The target is a DUF551 domain-containing protein from Eubacteriales: MEKFKETKEDGRWIPVAEGMPQKNCLYLITYENASGRHSDAAFYDPDPGAWFWDEEETQKVQRKILAWRPLPAPYQPEQ

The starting antibody Fv has heavy (HC) and light (LC) chains, each numbered sequentially: VH: QVQLQESGPGLVKPSQTLSLTCTVSAYSNSEDDSFNWIRQHPGKGLEWIGYILYDGDTYYNPSLKSRVTISRDTSKNQFSLKLSSVTAADTAVYYCARLDLKEYSSSWGQGTTLTVSS VL: DIQMTQSPSSLSASVGDRVTITCRASQNIKKFLAWYQQKPGKVPKPLIYSASTLQSGVPSRFSGSGSGTDFTLTISSLQPEDVATYFCHQWLDFETTFGAGTKLELK

In silico complex, binder last:
Amino acid sequence: MEKFKETKEDGRWIPVAEGMPQKNCLYLITYENASGRHSDAAFYDPDPGAWFWDEEETQKVQRKILAWRPLPAPYQPEQ
Amino acid sequence: QVQLQESGPGLVKPSQTLSLTCTVSAYSNSEDDSFNWIRQHPGKGLEWIGYILYDGDTYYNPSLKSRVTISRDTSKNQFSLKLSSVTAADTAVYYCARLDLKEYSSSWGQGTTLTVSS
Amino acid sequence: DIQMTQSPSSLSASVGDRVTITCRASQNIKKFLAWYQQKPGKVPKPLIYSASTLQSGVPSRFSGSGSGTDFTLTISSLQPEDVATYFCHQWLDFETTFGAGTKLELK
């Protein structure tokens, strides 16, 4: 029975060492501080190659991002 | 108003470790603040050494990274610079500075002169 | 590292002159640029942040402009107390960097 199979579109964290996002949009991110690893969301702009908390790019992310992933697909009601 | 004050020995011999402390007063903690060490050689421009965030994460100038440690003592509202294996080239005025990336403001200490001399 | 190239390295101007100092970043820094004034023997004083926003208490004769890689600090009418060295400072990268400075003197 394969009903618990994870789909590729919801898949994996991408370490920043493996590559950076190619589009300027919102991503899920992982960062680390003294209390551990945390998930959040941030915008990545490939030019200048930086992360921002806001879409207007006025508040830069002051921490190194460890990994990122695309947002999951939107909720789709069952039919 | 946040205030910063550097303290340190003034004179250090070659090959020793420079140790400076910055005391921060009138400050509320924010995750978006960086606490920086910046130096200025005689007659020259400003060189960023590194910073520490509230939670202890550190970032260093790559040219100095092998010799630099920045740390915090949160109980005393202090952060410190250690620079190992100093030479005459490390003679400079050393500033501590708070950069507030949420409000886009900075606050600087008065600076402390460090001389490396035998 | 983001390199900040400041020009000119020095200039002389007369009281009342319009003075322009430029800073060029080696890559796009958006508007994450600050300007500082440093008088001899003094700590650097913030003048402008986010490329164009005046710090509180800074005279209105100072202005900043630019975005991306090319930035300008302008003094619309030079005063004697404006004799100083001026630095730009990029805040985009974790490893922030300063321009080498522009020394401004009176003729």

All structures and outcomes here are computed predictions, not measurements.

## Mutant 1

LC K30, in CDR-L1, forms salt bridges with target D45 and E57 and rests against P48. Is the interaction likely to be reinforced by LC K30Q?

Result: No, likely undermined. Glutamine keeps P48 and hydrogen-bonds to E57, but loses both salt bridges, apparently without enough compensation.

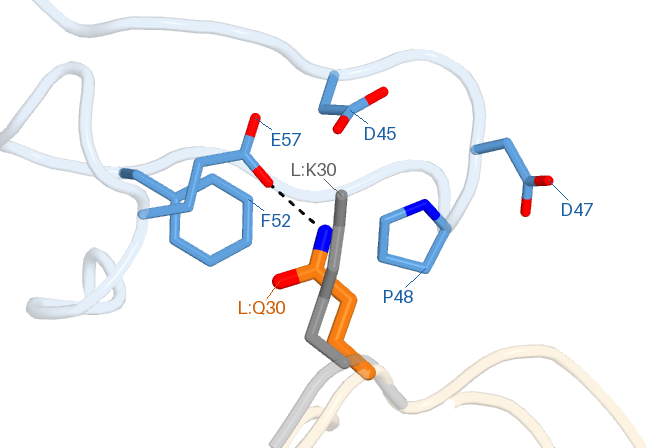
LC K30Q near target D45, P48 and E57, with the old side chain gray, the new orange and target residues blue. In every panel, a dashed line is a polar contact in that particular model; the text counts only contacts that most of the models share.

## Mutant 2

Estimate whether LC K30V, replacing that same lysine, improves, impairs or maintains binding.

Result: Likely improves, and it is carried forward. Valine touches only target P48, while LC N28 gains a hydrogen bond to the D47 backbone and LC F32 reaches E57. The salt bridges are evidently dispensable; a compact, nonpolar group may fit beside proline better than glutamine does.

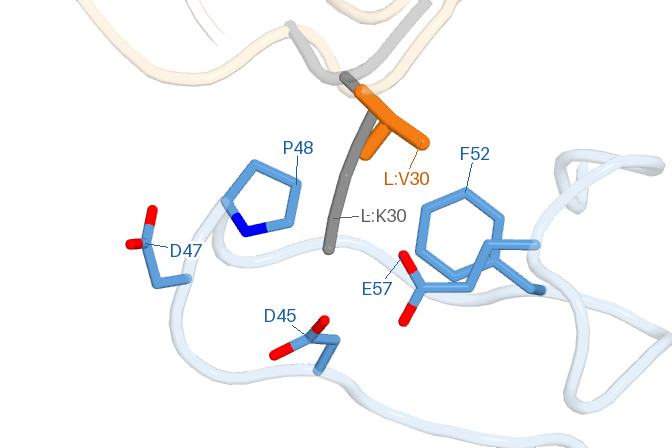
LC K30V near target D45, P48 and E57.

## Mutant 3

HC L101 (CDR-H3) lies against target Q62, and LC D93 (CDR-L3) grazes K60. Indicate whether HC L101Q with LC D93S raises, lowers or preserves binding.

Result: Predicted to raise it, and both are kept. Glutamine retains Q62 and hydrogen-bonds to K60, serine still grazes K60, and the HC K102 backbone bonds to Q59. An amide plausibly suits this polar loop, though neither replacement is tested alone.

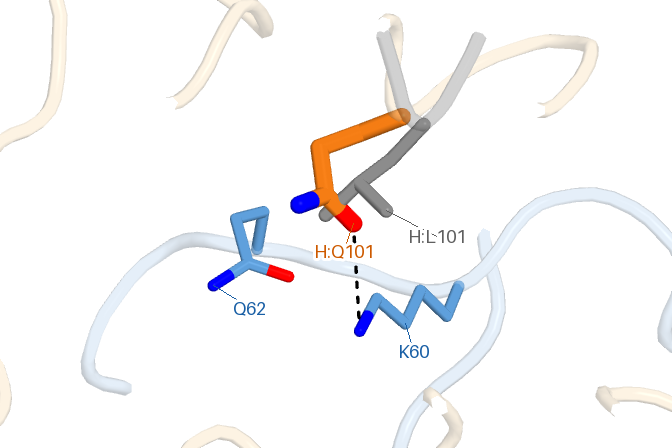
HC L101Q beside target K60 and Q62.

## Mutant 4

In CDR-H2, HC L53 contacts target Q62 and HC Y59 skims Q62 and K64. LC F32 (CDR-L1) covers F52, E57, T58 and K60, and LC S93 grazes K60. Are HC L53P, HC Y59R, LC F32M and LC S93T likely to reinforce the interaction?

Result: No, likely severely undermined. The binder shifts; methionine loses E57 and the other three make no stable contact. Proline may distort CDR-H2, but the blame cannot be apportioned.

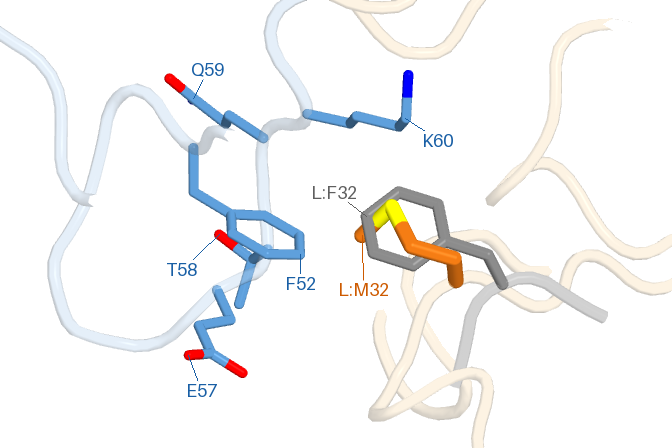
LC F32M near target F52, E57, T58 and K60.

## Mutant 5

HC L53 contacts target Q62, and HC D55 skims N33, A34 and R63. LC N28 hydrogen-bonds to D47 and touches P48, while LC L92 (CDR-L3) sits against P48, A50 and F52. Estimate the effect of HC L53E, HC D55S, LC N28S and LC L92W.

Result: Likely impairs binding greatly. The binder moves, LC S28 loses the D47 bonds, and tryptophan gives up F52. Disturbing both LC anchors may outweigh new HC contacts with N33.

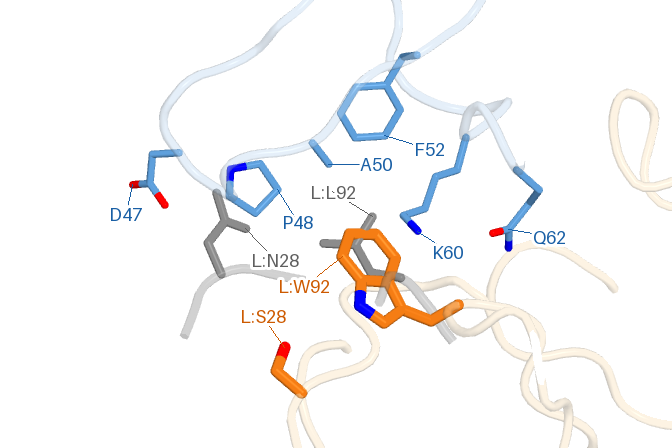
LC L92W and N28S near target D47, P48, A50 and F52.

## Mutant 6

HC N29 (CDR-H1) has no stable target contact, and LC W91 (CDR-L3) bonds to target K60 through its backbone. Do HC N29I and LC W91F raise, lower or preserve binding?

Result: Predicted to preserve it, so neither is adopted. Isoleucine makes no contact and phenylalanine keeps the backbone bond, which seemingly does not require tryptophan.

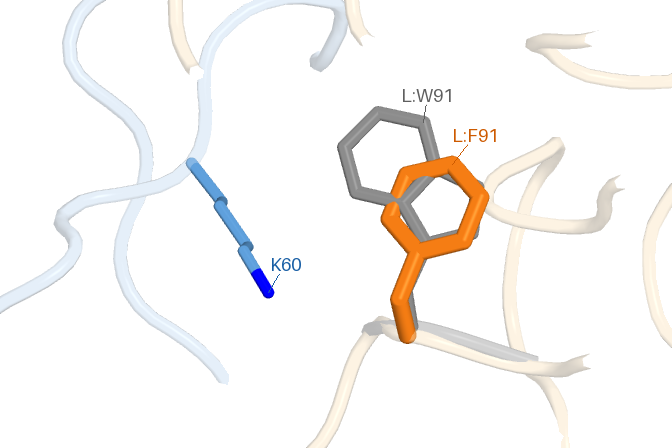
LC W91F beside target K60.

## Mutant 7

HC S105 (CDR-H3) makes no lasting target contact. Is HC S105E likely to reinforce the interaction?

Result: No, likely left as is. Glutamate finds no partner either, so it is not kept.

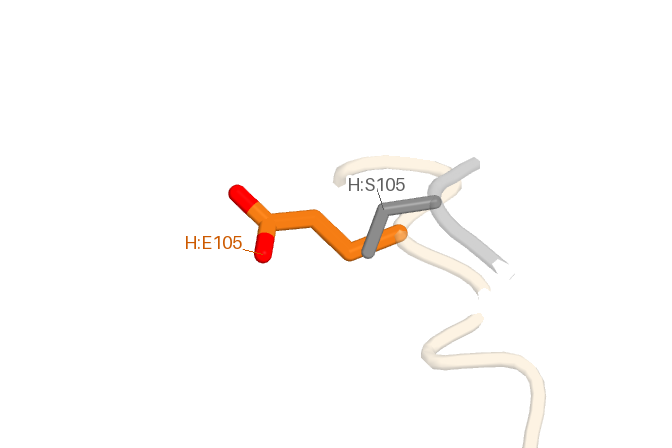
HC S105E, with no target residue close enough to draw.

## Mutant 8

HC D32 (CDR-H1) and HC D55 graze target R63, LC N28 holds D47, and LC F94 (CDR-L3) lies along Q62, R63 and K64. Estimate the effect of HC D32E, HC D55N, LC N28D and LC F94W.

Result: Likely impairs binding greatly. No reliable binding arrangement emerges, leaving contacts unknown. Repulsion between LC D28 and target D47 is one possibility.

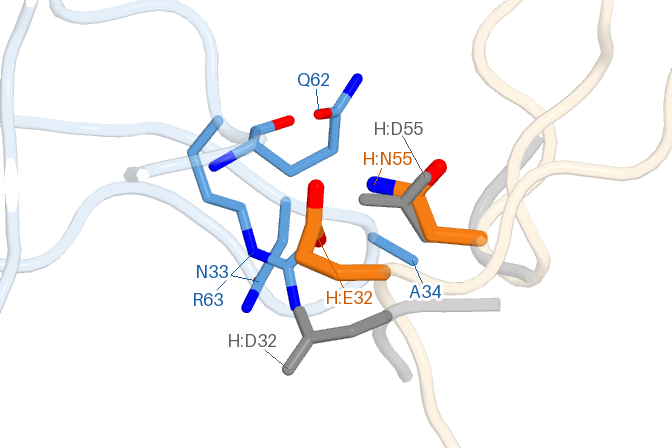
HC D32E and D55N overlaid on the earlier pose, near target N33 and R63.

## Mutant 9

HC D100 (CDR-H3) has no stable target contact. Does HC D100N raise, lower or preserve binding?

Result: Predicted to preserve it, and it is set aside. Asparagine also stays clear, and the lost bond between HC K102 and target Q59 appears to matter little.

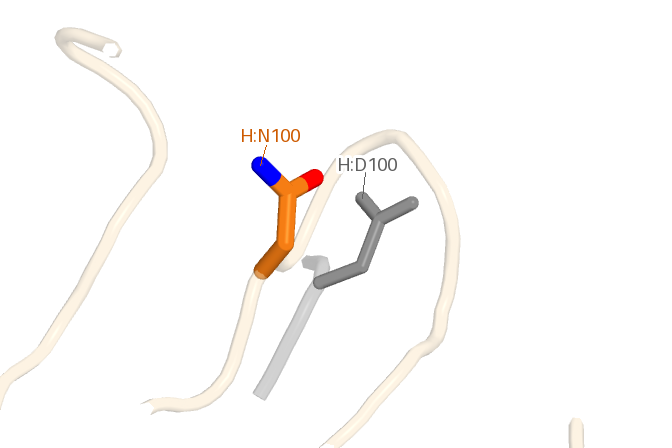
HC D100N, with no target residue close enough to draw.

## Mutant 10

HC K102 (CDR-H3) bonds to target Q59 through its backbone, LC N28 holds D47, LC V30 touches P48, and LC F94 spans Q62 to K64. Are HC K102T, LC N28E, LC V30R and LC F94M likely to reinforce the interaction?

Result: No, likely severely undermined. Arginine restores the D45 and E57 salt bridges, but threonine loses Q59, glutamate only skims D47 and P48, and methionine retains just Q62. The charge pairs apparently cannot offset these losses.

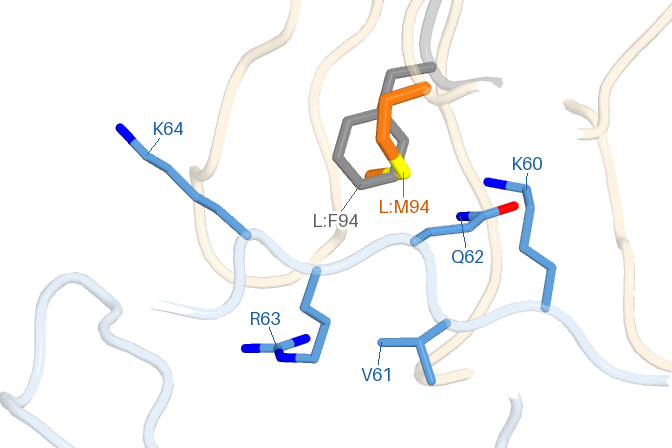
LC F94M along target Q62, R63 and K64.

## Mutant 11

HC D32 grazes target R63 and HC K102 bonds to Q59, while LC L92 and F94 cover the F52 patch and Q62 to K64, respectively. Estimate the effect of HC D32T, HC K102S, LC L92R and LC F94T.

Result: Likely impairs binding greatly. The binder repositions, with both new HC residues against Q59. The new LC residues bond to the G49 and Q62 backbones, probably a poor exchange for nonpolar packing.

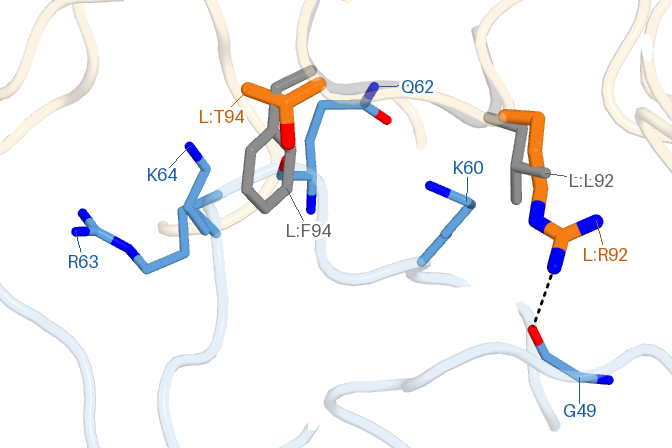
LC L92R and F94T near target G49, K60 and Q62, with the old binder overlaid on the new pose.

## Mutant 12

HC K102 bonds to target Q59, LC V30 touches P48, LC F32 covers F52 and E57, and LC S93 grazes K60. Do HC K102T, LC V30Y, LC F32E and LC S93Y raise, lower or preserve binding?

Result: Predicted to lower it sharply, with no dependable placement on the target. Exchanging an aromatic ring for an acid beside E57 may contribute.

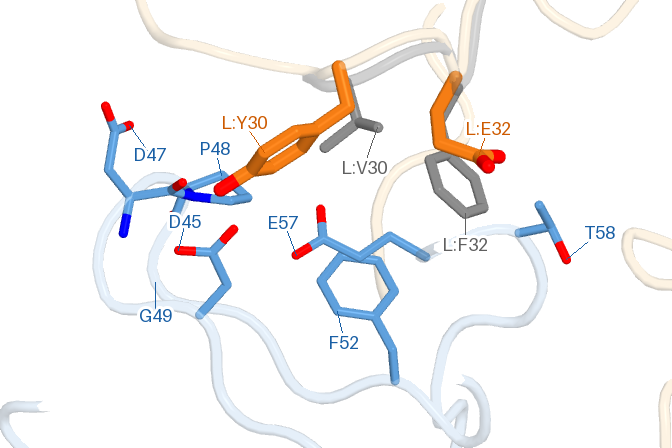
LC F32E and V30Y overlaid on the earlier pose, near target P48, F52 and E57.

## Mutant 13

LC N28, V30 and F32 line the target surface from D47 and P48 to F52 and K60, where the LC W91 backbone bonds. Are LC N28P, V30L, F32Y and W91T likely to reinforce the interaction?

Result: No, likely severely undermined. Leucine reaches further and tyrosine bonds to the E57, Q59 and K60 backbones. However, proline cannot donate hydrogen bonds to D47, and HC bonds to Q59 and K60 vanish, which may cost more.

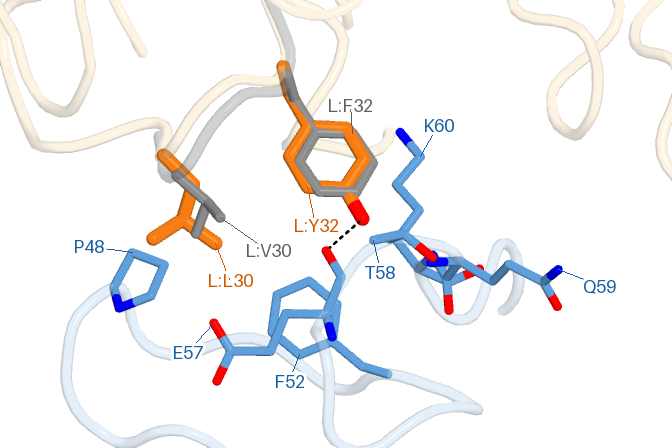
LC F32Y and V30L near target P48, F52, E57 and K60.

## Mutant 14

HC D32 grazes target R63, whereas HC Y104 and S106 (CDR-H3) and LC T96 (CDR-L3) lack stable contacts. Estimate the effect of HC D32G, HC Y104K, HC S106A and LC T96Q.

Result: Likely improves binding, and all four join the best design so far. Only glycine touches the target, faintly at Q62, so the benefit seems indirect. HC Y51 now packs against Q62 and bonds to its backbone, and HC L53 reaches R63, although HC Q101 loses Q62.

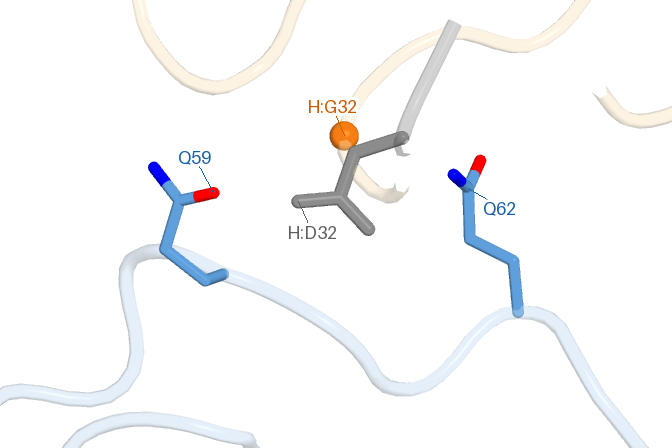
HC D32G near target Q59 and Q62, with the old binder overlaid on the new pose.

## Mutant 15

HC Y51 (CDR-H2) holds target Q62, and LC S93 grazes K60. Do HC Y51E and LC S93R raise, lower or preserve binding?

Result: Predicted to lower it. Arginine bonds to the P48 backbone, but glutamate loses Q62, plausibly the greater change.

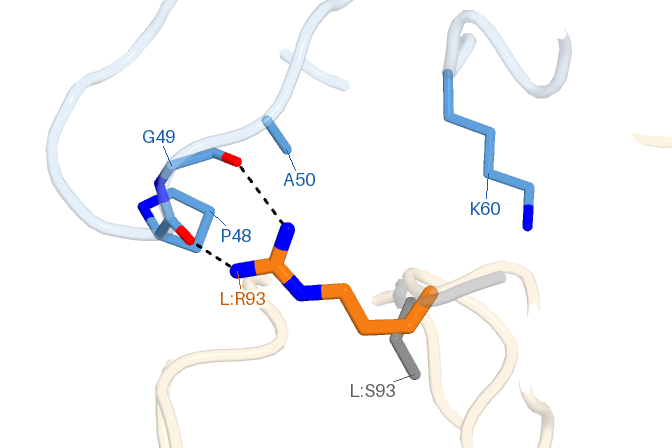
LC S93R near target P48 and K60.

## Mutant 16

HC D57 (CDR-H2) touches target N33 and forms a salt bridge with R63. Is HC D57Y likely to reinforce the interaction?

Result: No, likely left as is, so aspartate stays. Tyrosine packs against R63 and bonds to the K64 backbone, but HC Y59 loses those very contacts, suggesting an even trade.

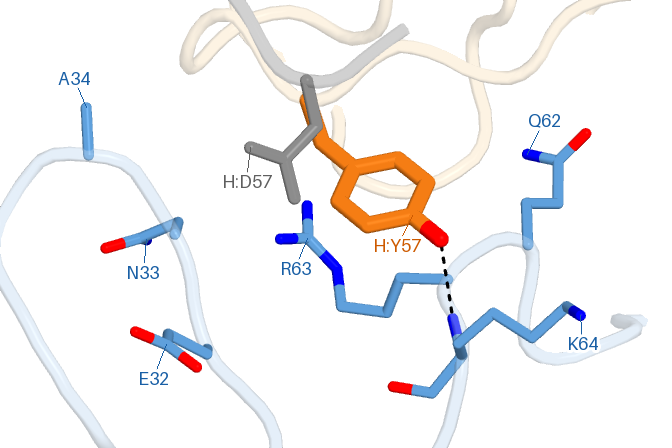
HC D57Y near target N33, R63 and K64.

## Mutant 17

HC Y51 holds target Q62, HC D57 pairs with R63, HC Y59 contacts R63 and K64, and LC N28 bonds to D47. Estimate the effect of HC Y51Q, HC D57H, HC Y59G and LC N28V.

Result: Likely impairs binding greatly. Glutamine and glycine lose contact, histidine touches only K64, and valine packs against D47 and P48 without hydrogen bonds. Both chains probably lose their grip.

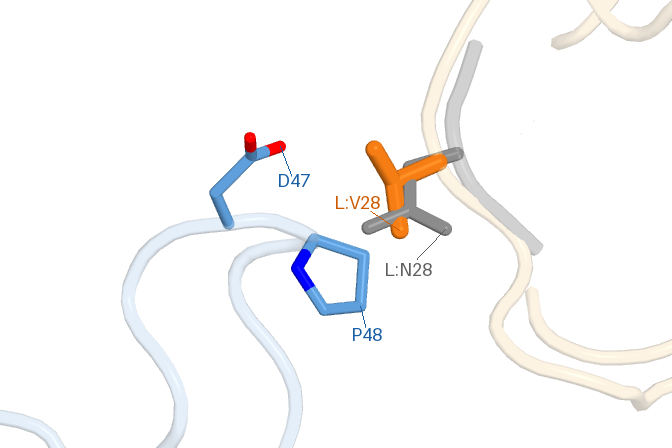
LC N28V beside target D47 and P48.

## Mutant 18

HC K102 now only brushes target Q59. Does HC K102L raise, lower or preserve binding?

Result: Predicted to preserve it, so lysine stays. Leucine packs against Q59, apparently adding little.

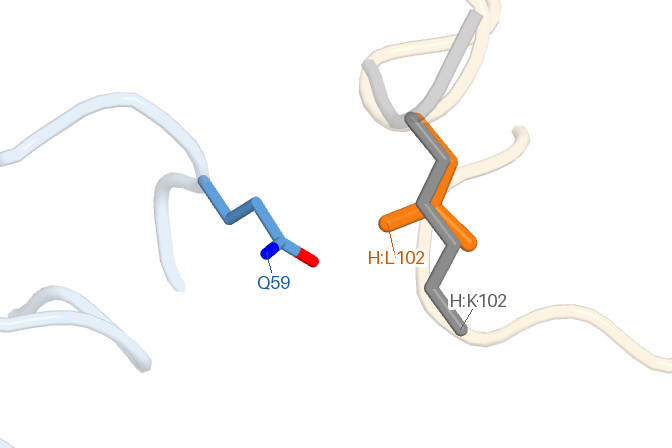
HC K102L beside target Q59.

## What this target wants

The best design overall is mutant 14, predicted to bind far better than the start: VH: QVQLQESGPGLVKPSQTLSLTCTVSAYSNSEGDSFNWIRQHPGKGLEWIGYILYDGDTYYNPSLKSRVTISRDTSKNQFSLKLSSVTAADTAVYYCARLDQKEKSASWGQGTTLTVSS VL: DIQMTQSPSSLSASVGDRVTITCRASQNIVKFLAWYQQKPGKVPKPLIYSASTLQSGVPSRFSGSGSGTDFTLTISSLQPEDVATYFCHQWLSFEQTFGAGTKLELK

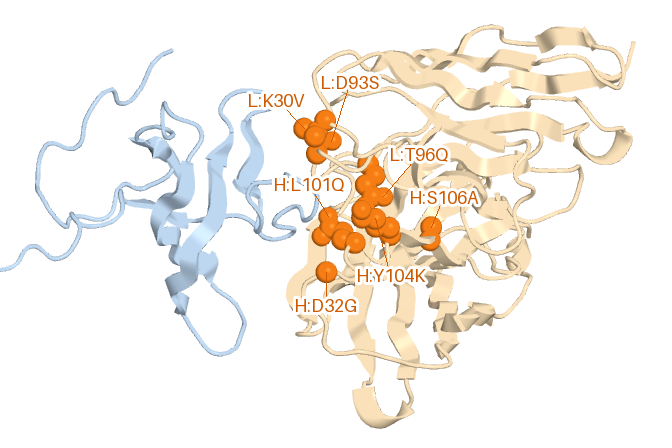
The final complex, with the target pale blue, the binder pale orange and changed side chains as orange spheres.

Around target D47, P48 and F52, the predictions favor a hydrogen-bonding asparagine at LC 28, a compact valine at LC 30, and nonpolar packing from LC F32 and L92. Along Q59 to K64, they favor aromatic rings at HC Y51, HC Y59 and LC F94, with HC L53 packing and HC Q101 bonding to the K60 backbone. Acidic HC E31, D55 and D57 pair with R63, though tyrosine serves about equally at HC 57.

The predictions discourage replacing LC N28, F32, L92 or F94, or HC Y51, although each is changed only in combination. They also give little reward for single replacements at the interface edge, or for extra contacts gained at the expense of these anchors.